The target is a NUDIX domain-containing protein from Bacilli.

Target sequence: MIRNRGAVVIIDGRKILLIKRVKKHEEYFVFPGGGIESGETPEEAAIREAKEELGVAVELKGCLSFINLNGMQYYFHAEITAGRIGEGKAAEFQDPCRGTYEPVWISIEEFPSIDIRPQEVAGKVQSLLELSLPEEGTLE

Starting minibinder sequence: QPLSFMEQLRRAVAEGVEGSIEFFRYQKKNYFSFFTPEEIRLMLQEAGLTDEAEIERIIKAVQ

Here is the predicted structure of the unmutated complex.
Amino acid sequence: MIRNRGAVVIIDGRKILLIKRVKKHEEYFVFPGGGIESGETPEEAAIREAKEELGVAVELKGCLSFINLNGMQYYFHAEITAGRIGEGKAAEFQDPCRGTYEPVWISIEEFPSIDIRPQEVAGKVQSLLELSLPEEGTLE
Amino acid sequence: QPLSFMEQLRRAVAEGVEGSIEFFRYQKKNYFSFFTPEEIRLMLQEAGLTDEAEIERIIKAVQ
Repeated sequence: MIRNRGAVVIIDGRKILLIKRVKKHEEYFVFPGGGIESGETPEEAAIREAKEELGVAVELKGCLSFINLNGMQYYFHAEITAGRIGEGKAAEFQDPCRGTYEPVWISIEEFPSIDIRPQEVAGKVQSLLELSLPEEGTLE
Repeated sequence: QPLSFMEQLRRAVAEGVEGSIEFFRYQKKNYFSFFTPEEIRLMLQEAGLTDEAEIERIIKAVQ
């Protein structure tokens, strides 16, 4: 099934906010986000999913990644502007039939040792943060 | 309301190769947005650019 998706990359220092999923002996991590609904832009979907999954309002700070993985998937850098993680409708995501849902802060140093999906985006985010050095040595 | 990322790119593509180059340079400079050649190609194609020579010129200029 082809599904276009809007998701957020929320950064705090060298840590990224991910959703930990545990489903039938499989543990993996995803970026907060979900399917783009009819009439919705990818940005609107990412913002809506941040509210639904994390209980927070976010401001989008540009697109970090755009991939075709069974549909067009947009990954936006986002900053939390209101709310606290875990405050909202988070209880509705604790469905035993679908496995657990848990927002967690994960340092980029841990990325190689955990299953983050999609790995292409995780690798890019890790590389970008590892290359985030102060601007110096530039001749301009 | 603000234009979506894709709407902004479509407008840049309509302004020609230089418009597209400026779009991606602006993304890198202002939003920490480093796109791979594959991402740039996919974005340009989704924005309606089909000229492969222009796509390659844009990719080369922003890498």

All structures here are computed, and each effect on binding comes from a calculated interface score rather than a measurement.

Round 1 applies E39K+E46D to the starting design. In binder helix 3, E39 hydrogen-bonds to target S65 and the F66 backbone and forms a salt bridge with K124, while E46 rests against target F66 and M72. The variant is expected to be a much weaker binder. It cannot be placed reliably on the target. Putting a positive charge beside target K124 is a plausible cause, although the two mutations are not separated.

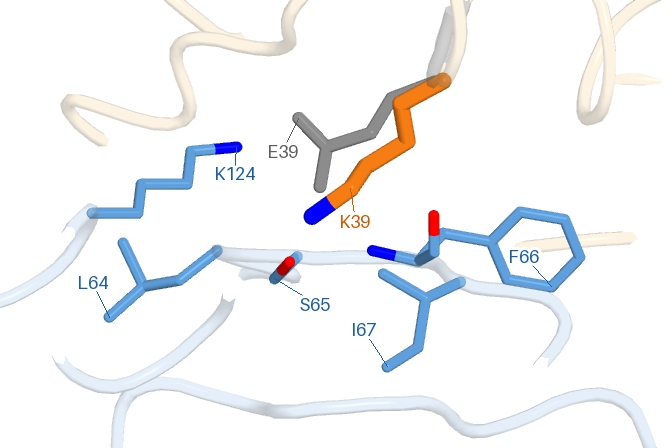
E39K overlaid on the earlier pose, with the old side chain gray, the new one orange, and target S65, F66 and K124 among the residues in blue. Here and below, any dashes link polar atoms that lie close in one sampled model; only those that persist from model to model count as bonds in the text.

Round 2 tests F32Y+L42A. Binder loop residue F32 touches target L128, and L42 in helix 3 lies against target F66, I67, N68 and M72. The pair is predicted to impair binding severely. Y32 has no stable contact, A42 reaches only F66, and binder F34 and F35 lose packing. Alanine probably leaves much of the surface under L42 uncovered, though Y32 may share the cost.

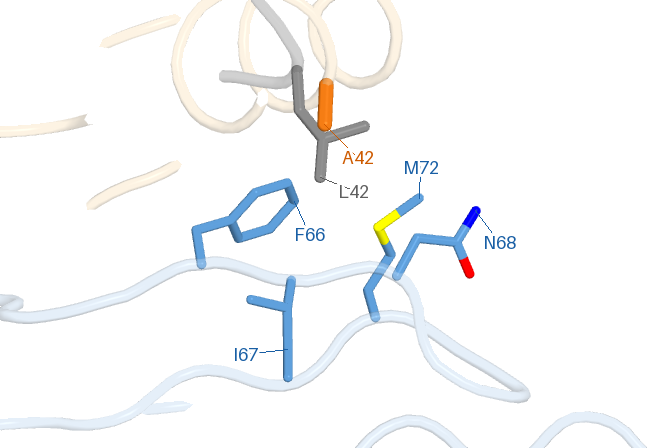
L42A beside target F66, I67, N68 and M72.

In round 3, F32G+S33P replaces the ring on target L128 and the serine that hydrogen-bonds to the target C63 backbone. The result is far inferior by the score. No reliable binding arrangement emerges. Proline lacks the serine hydroxyl, and both mutations change backbone flexibility, so the loop may no longer fit.

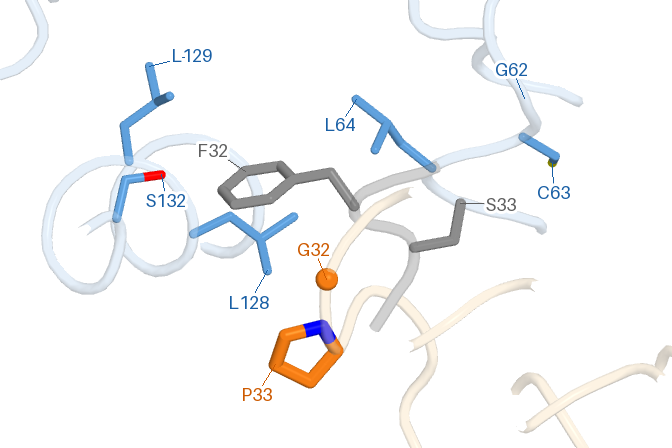
F32G+S33P overlaid on the earlier pose, near target C63, L64 and L128.

Round 4 makes the single mutation M43F at a helix 3 position that contacts target F66. It is predicted to impair binding greatly. F43 still meets F66, while binder E46 loses target M72 and binder M6 gains target Y74. The rigid ring may be hard to accommodate among its present neighbors, but these modest shifts do not explain the size of the effect.

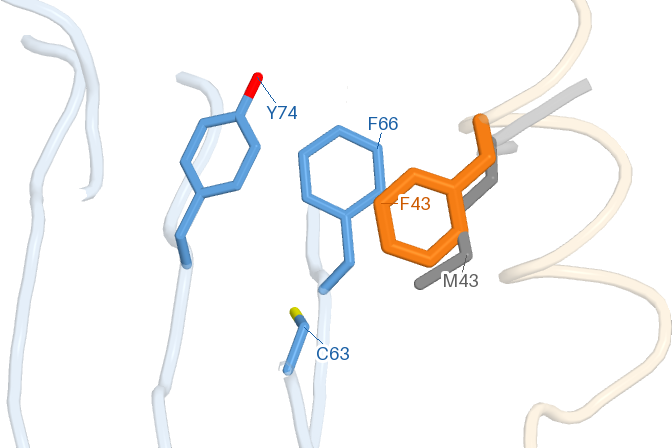
M43F with target C63, F66 and Y74.

Round 5 introduces I40V, shortening a helix 3 residue that has no persistent target contact. The variant is expected to be a weaker binder. V40 also stays off the target, and binder M6 picks up target Y74. The contacts give no clear reason; an effect on the binder's internal packing is possible.

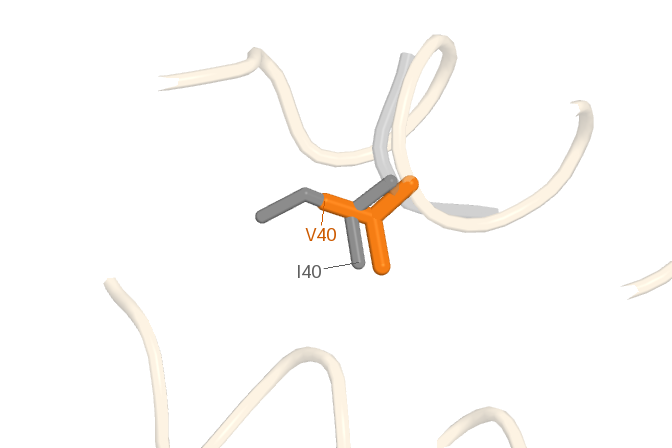
I40V, with no target residue near enough to be drawn.

Round 6 tests F5W in helix 1, where F5 touches target C63 and hydrogen-bonds through its backbone to target E43. This design is inferior by the score. W5 keeps both interactions and adds target Y74. The larger ring may fit less comfortably despite reaching more of the target.

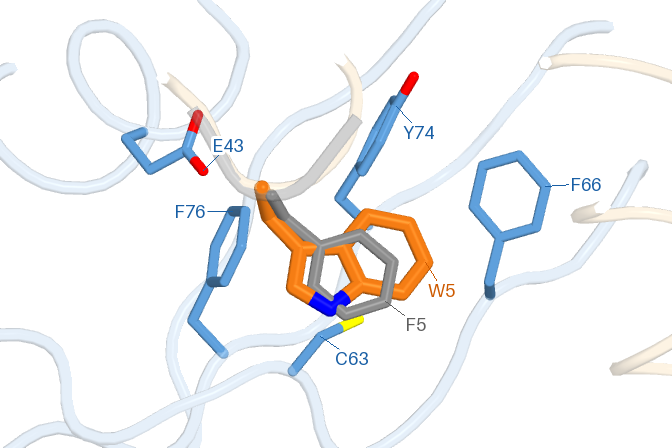
F5W among target E43, C63 and Y74.

In round 7, F5N+E39L changes the binder's contact with target E43 and C63 together with its polar link to S65, F66 and K124. A much weaker binder is expected. The model finds no dependable pose. Leucine cannot make the glutamate's side-chain hydrogen bonds, and asparagine offers C63 little nonpolar surface, so either could be responsible.

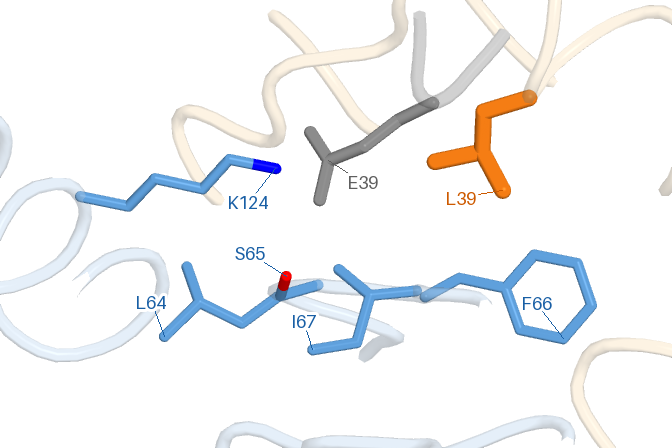
E39L near target S65, F66 and K124.

Round 8 tests F32A+E39Q, altering the binder residue on target L128 and the one bonded to target S65, F66 and K124. The pair is predicted to impair binding. A32 still touches L128. Q39 hydrogen-bonds to the F66 backbone, K124 and target E120, but lacks the S65 bond and the salt bridge. Glutamine's ability to preserve part of the polar network may explain why the loss is milder than in the variants with lysine or leucine here.

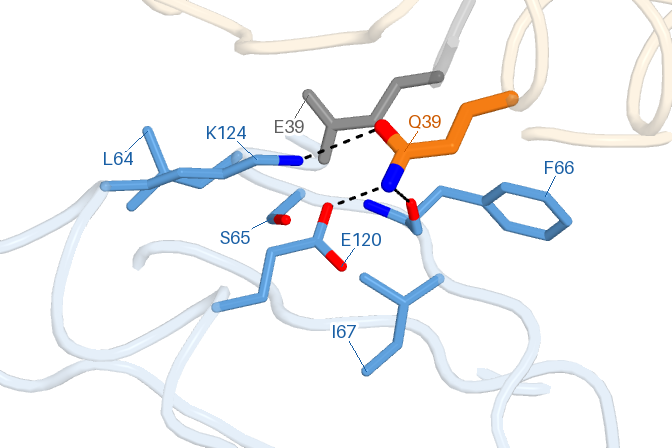
E39Q with target S65, F66, E120 and K124.

Round 9 places F32S+E39L at the same binder positions, which face target L128 and the S65, F66 and K124 cluster, respectively. The variant is far inferior by the score. Its placement is uncertain, as in round 7. Both variants carry L39, which points to the lost polar network without isolating it.

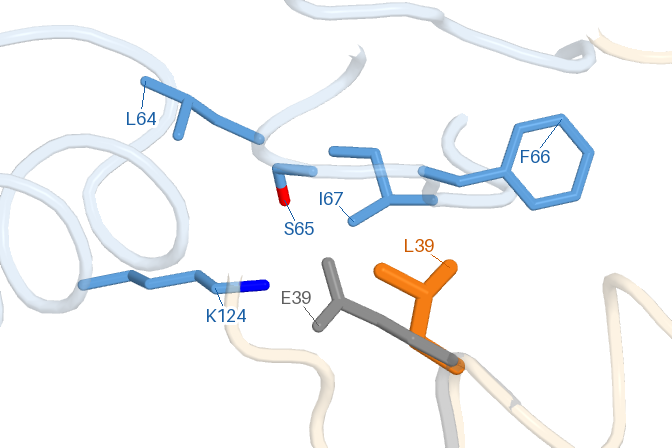
E39L overlaid on the earlier pose, beside target S65, F66 and K124.

Round 10 combines F5L+M43F, still on the starting design, in which F5 meets target E43 and C63 and M43 meets target F66. This variant is expected to be a stronger binder and becomes the current lead. Both new residues keep the old contacts, while binder F35 loses target L64. Because M43F alone is far inferior by the score, F5L makes the difference in this pairing. Both positions lie near C63, so a smaller residue at 5 may leave room for the ring at 43.

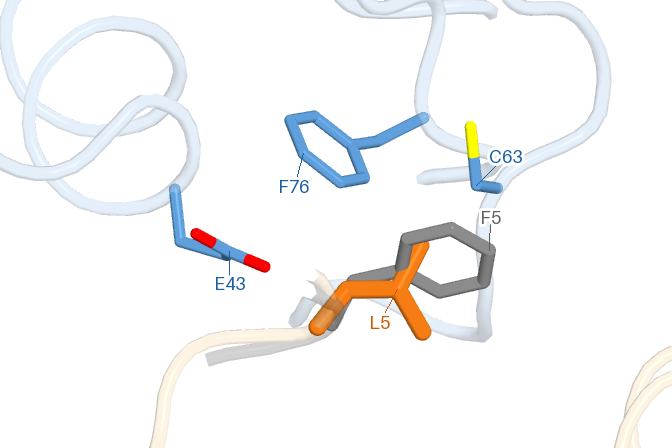
F5L next to target E43, C63 and F76.

Round 11 applies F43Q+E46Q to the current lead, where both binder residues touch target F66 and E46 also touches target M72. The mutations are predicted to impair binding sharply. The glutamines retain these partners, and binder F35 gains target S65, so no missing contact explains the result. A polar amide at 43 may simply be a poorer match for F66 than a hydrophobic side chain.

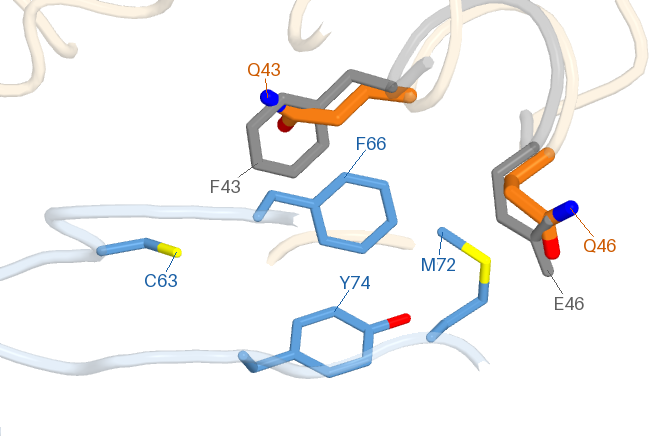
F43Q+E46Q with target C63, F66, M72 and Y74.

Round 12 tests Y31R+F32L in the binder loop, where Y31 lies over target K61 and G62 and F32 touches target L128. The design is far inferior by the score. R31 leaves that surface and hydrogen-bonds to the target L131 backbone, while L32 contacts target H77 and L128. Loss of the tyrosine's packing is a likely cost, and arginine may also be disfavored beside the positive K61.

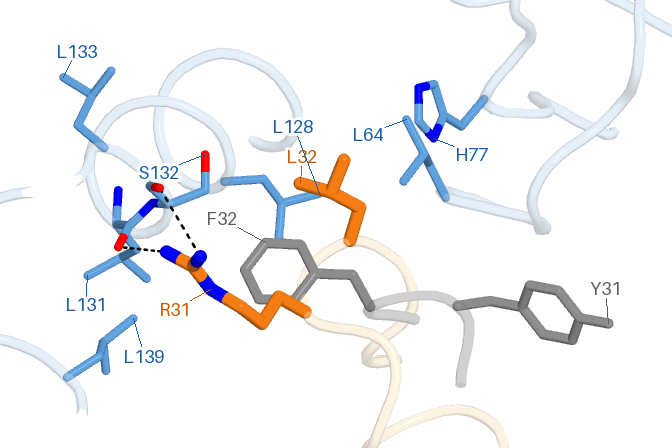
Y31R+F32L near target H77, L128 and L131.

In round 13, Y31S+F34W replaces the tyrosine on target K61 and G62 and a loop phenylalanine that touches target L128 and bonds through its backbone to K124. The variant is expected to be a far weaker binder. S31 makes no lasting contact, whereas W34 keeps both interactions and adds target L131. The larger ring at 34 apparently cannot offset the missing one at 31, or carries a cost of its own.

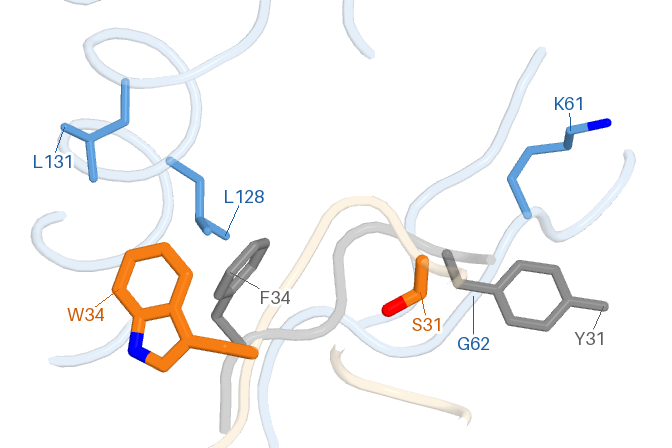
Y31S+F34W with target K61, G62, L128 and L131.

Round 14 introduces E46N, replacing the helix 3 glutamate that rests on target F66 and M72. The mutation is predicted to improve binding and joins L5 and F43 in the current lead. N46 keeps both partners, although binder F32 loses target L128. A neutral side chain probably suits this nonpolar patch because it is easier to withdraw from water than a carboxylate. The neutral Q46 of round 11 may have had any benefit masked by F43Q, or may be too long.

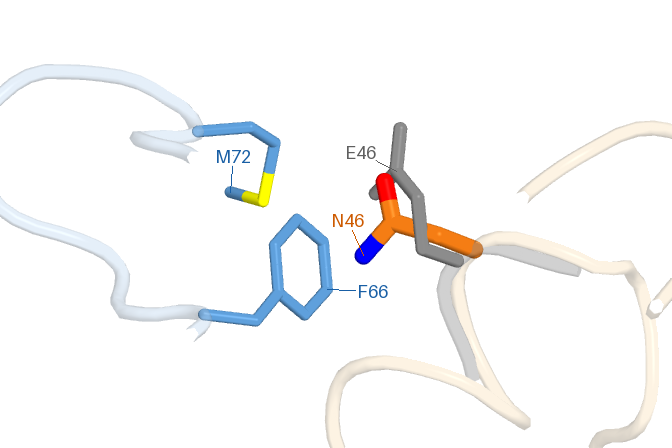
E46N against target F66 and M72.

Round 15 tests S20A+F32L. Binder S20, in helix 2, has no regular target contact, and F32 now lies against target E140. The pair is superior by the score, and both mutations are carried forward. A20 remains off the interface, while L32 settles against target L64 and H77. Leucine may fit this site better, and alanine may stabilize its helix, but neither effect is isolated. The result also suggests that Y31R is the main liability in round 12.

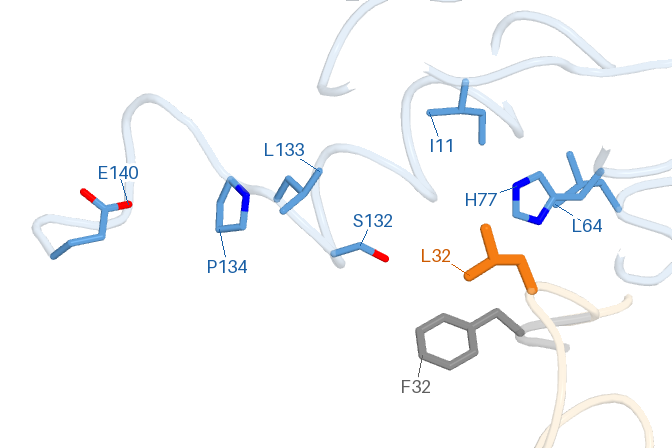
F32L with target L64, H77 and E140.

In round 16, S4Q+L32F changes the binder serine on target T41 and the leucine on target L64 and H77. A large impairment of binding is predicted. Q4 makes a backbone hydrogen bond to target E43, and binder L3 gains target E43, L60 and G62, but F32 only grazes L64 and L128. Looser packing at 32 is a plausible cause, though the rearranged N-terminus may also contribute.

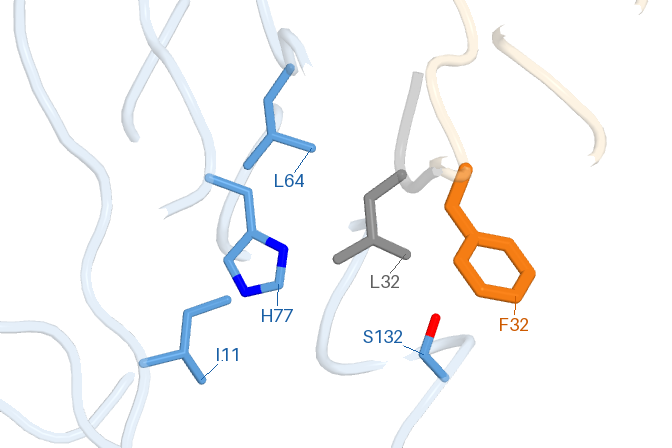
L32F near target I11, L64, H77 and S132.

Round 17 makes E39D alone, shortening the side chain that bonds to target S65, the F66 backbone and K124. The variant is expected to be a much weaker binder. D39 retains the salt bridge but loses both hydrogen bonds and sits near the like-charged target E120. The binder loop also trades its hydrogen bonds to target C63 and K124 for one to L64. Charge alone appears insufficient, and the site probably requires the reach of glutamate.

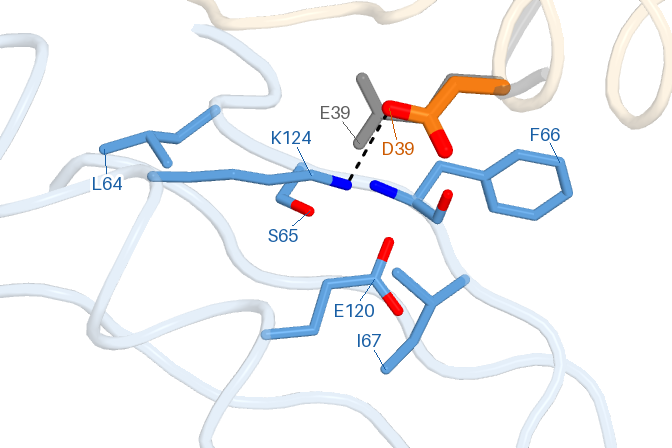
E39D among target S65, F66, E120 and K124.

Round 18 tests Y31V+N46E, replacing the binder residues on target K61 and G62 and on target F66 and M72. The design is far inferior by the score. V31 reaches only G62, and E46 keeps both partners. Binder M6 and F34 lose target F66 and L128, respectively. Reduced coverage at 31 and the return of a charge at 46 probably both contribute.

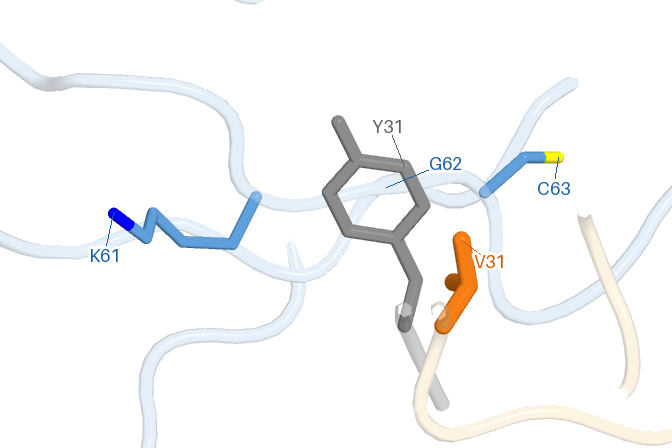
Y31V beside target K61, G62 and C63.

Round 19 pairs G19A+Y31N. Binder G19, in helix 2, has no sustained target contact, and Y31 covers target K61 and G62. The mutations are predicted to impair binding markedly. A19 stays off the target, and N31 exchanges the tyrosine's packing for a hydrogen bond to the target C63 backbone. Binder S33 loses its own bond to C63, and F34 and N46 lose target L128 and F66, respectively. Asparagine may displace S33 and unsettle the loop, although an effect of G19A is not excluded.

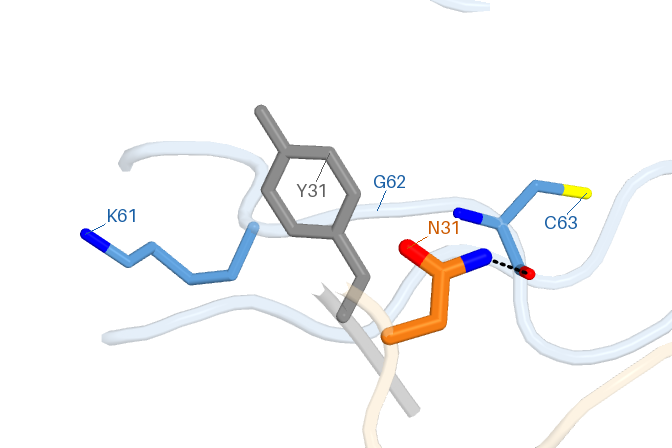
Y31N with target K61, G62 and C63.

The best design overall is the lead from round 15, which carries F5L+S20A+F32L+M43F+E46N. It is far superior to the starting design by the score, and its interface is modelled with confidence.

Final sequence: QPLSLMEQLRRAVAEGVEGAIEFFRYQKKNYLSFFTPEEIRLFLQNAGLTDEAEIERIIKAVQ

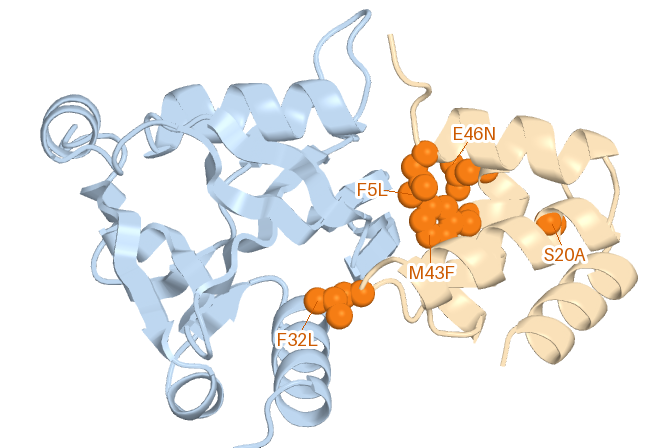
The whole final complex, with the target pale blue, the binder pale orange and the side chains that differ from the start as orange spheres.

The predictions favor a binder that covers the target from K61 to N68 with mostly hydrophobic packing and a few well-placed polar bonds. The central polar anchor is glutamate at binder position 39, which reaches target S65, the F66 backbone and K124 together. Around target F66 and M72, the favored binder residues are leucine at 42, a hydrophobic side chain at 43 and neutral asparagine at 46. Phenylalanine at 43 is favored only alongside leucine at 5, so these positions are best chosen together.

In the binder loop, the predictions favor tyrosine at 31 over target K61 and G62, leucine at 32 against target L64 and H77, serine at 33 bonded to the target C63 backbone, and phenylalanine at 34 on target L128. The evidence for these residues, as for L42, comes from paired mutations.

The predictions argue against shortening, neutralizing or reversing the charge of binder E39, removing the ring at 31, trimming L42 or the noncontacting I40, and placing tryptophan at 5 or glutamine at 43. Extra contacts alone are a poor guide, since several variants gain them and are still expected to be weaker binders.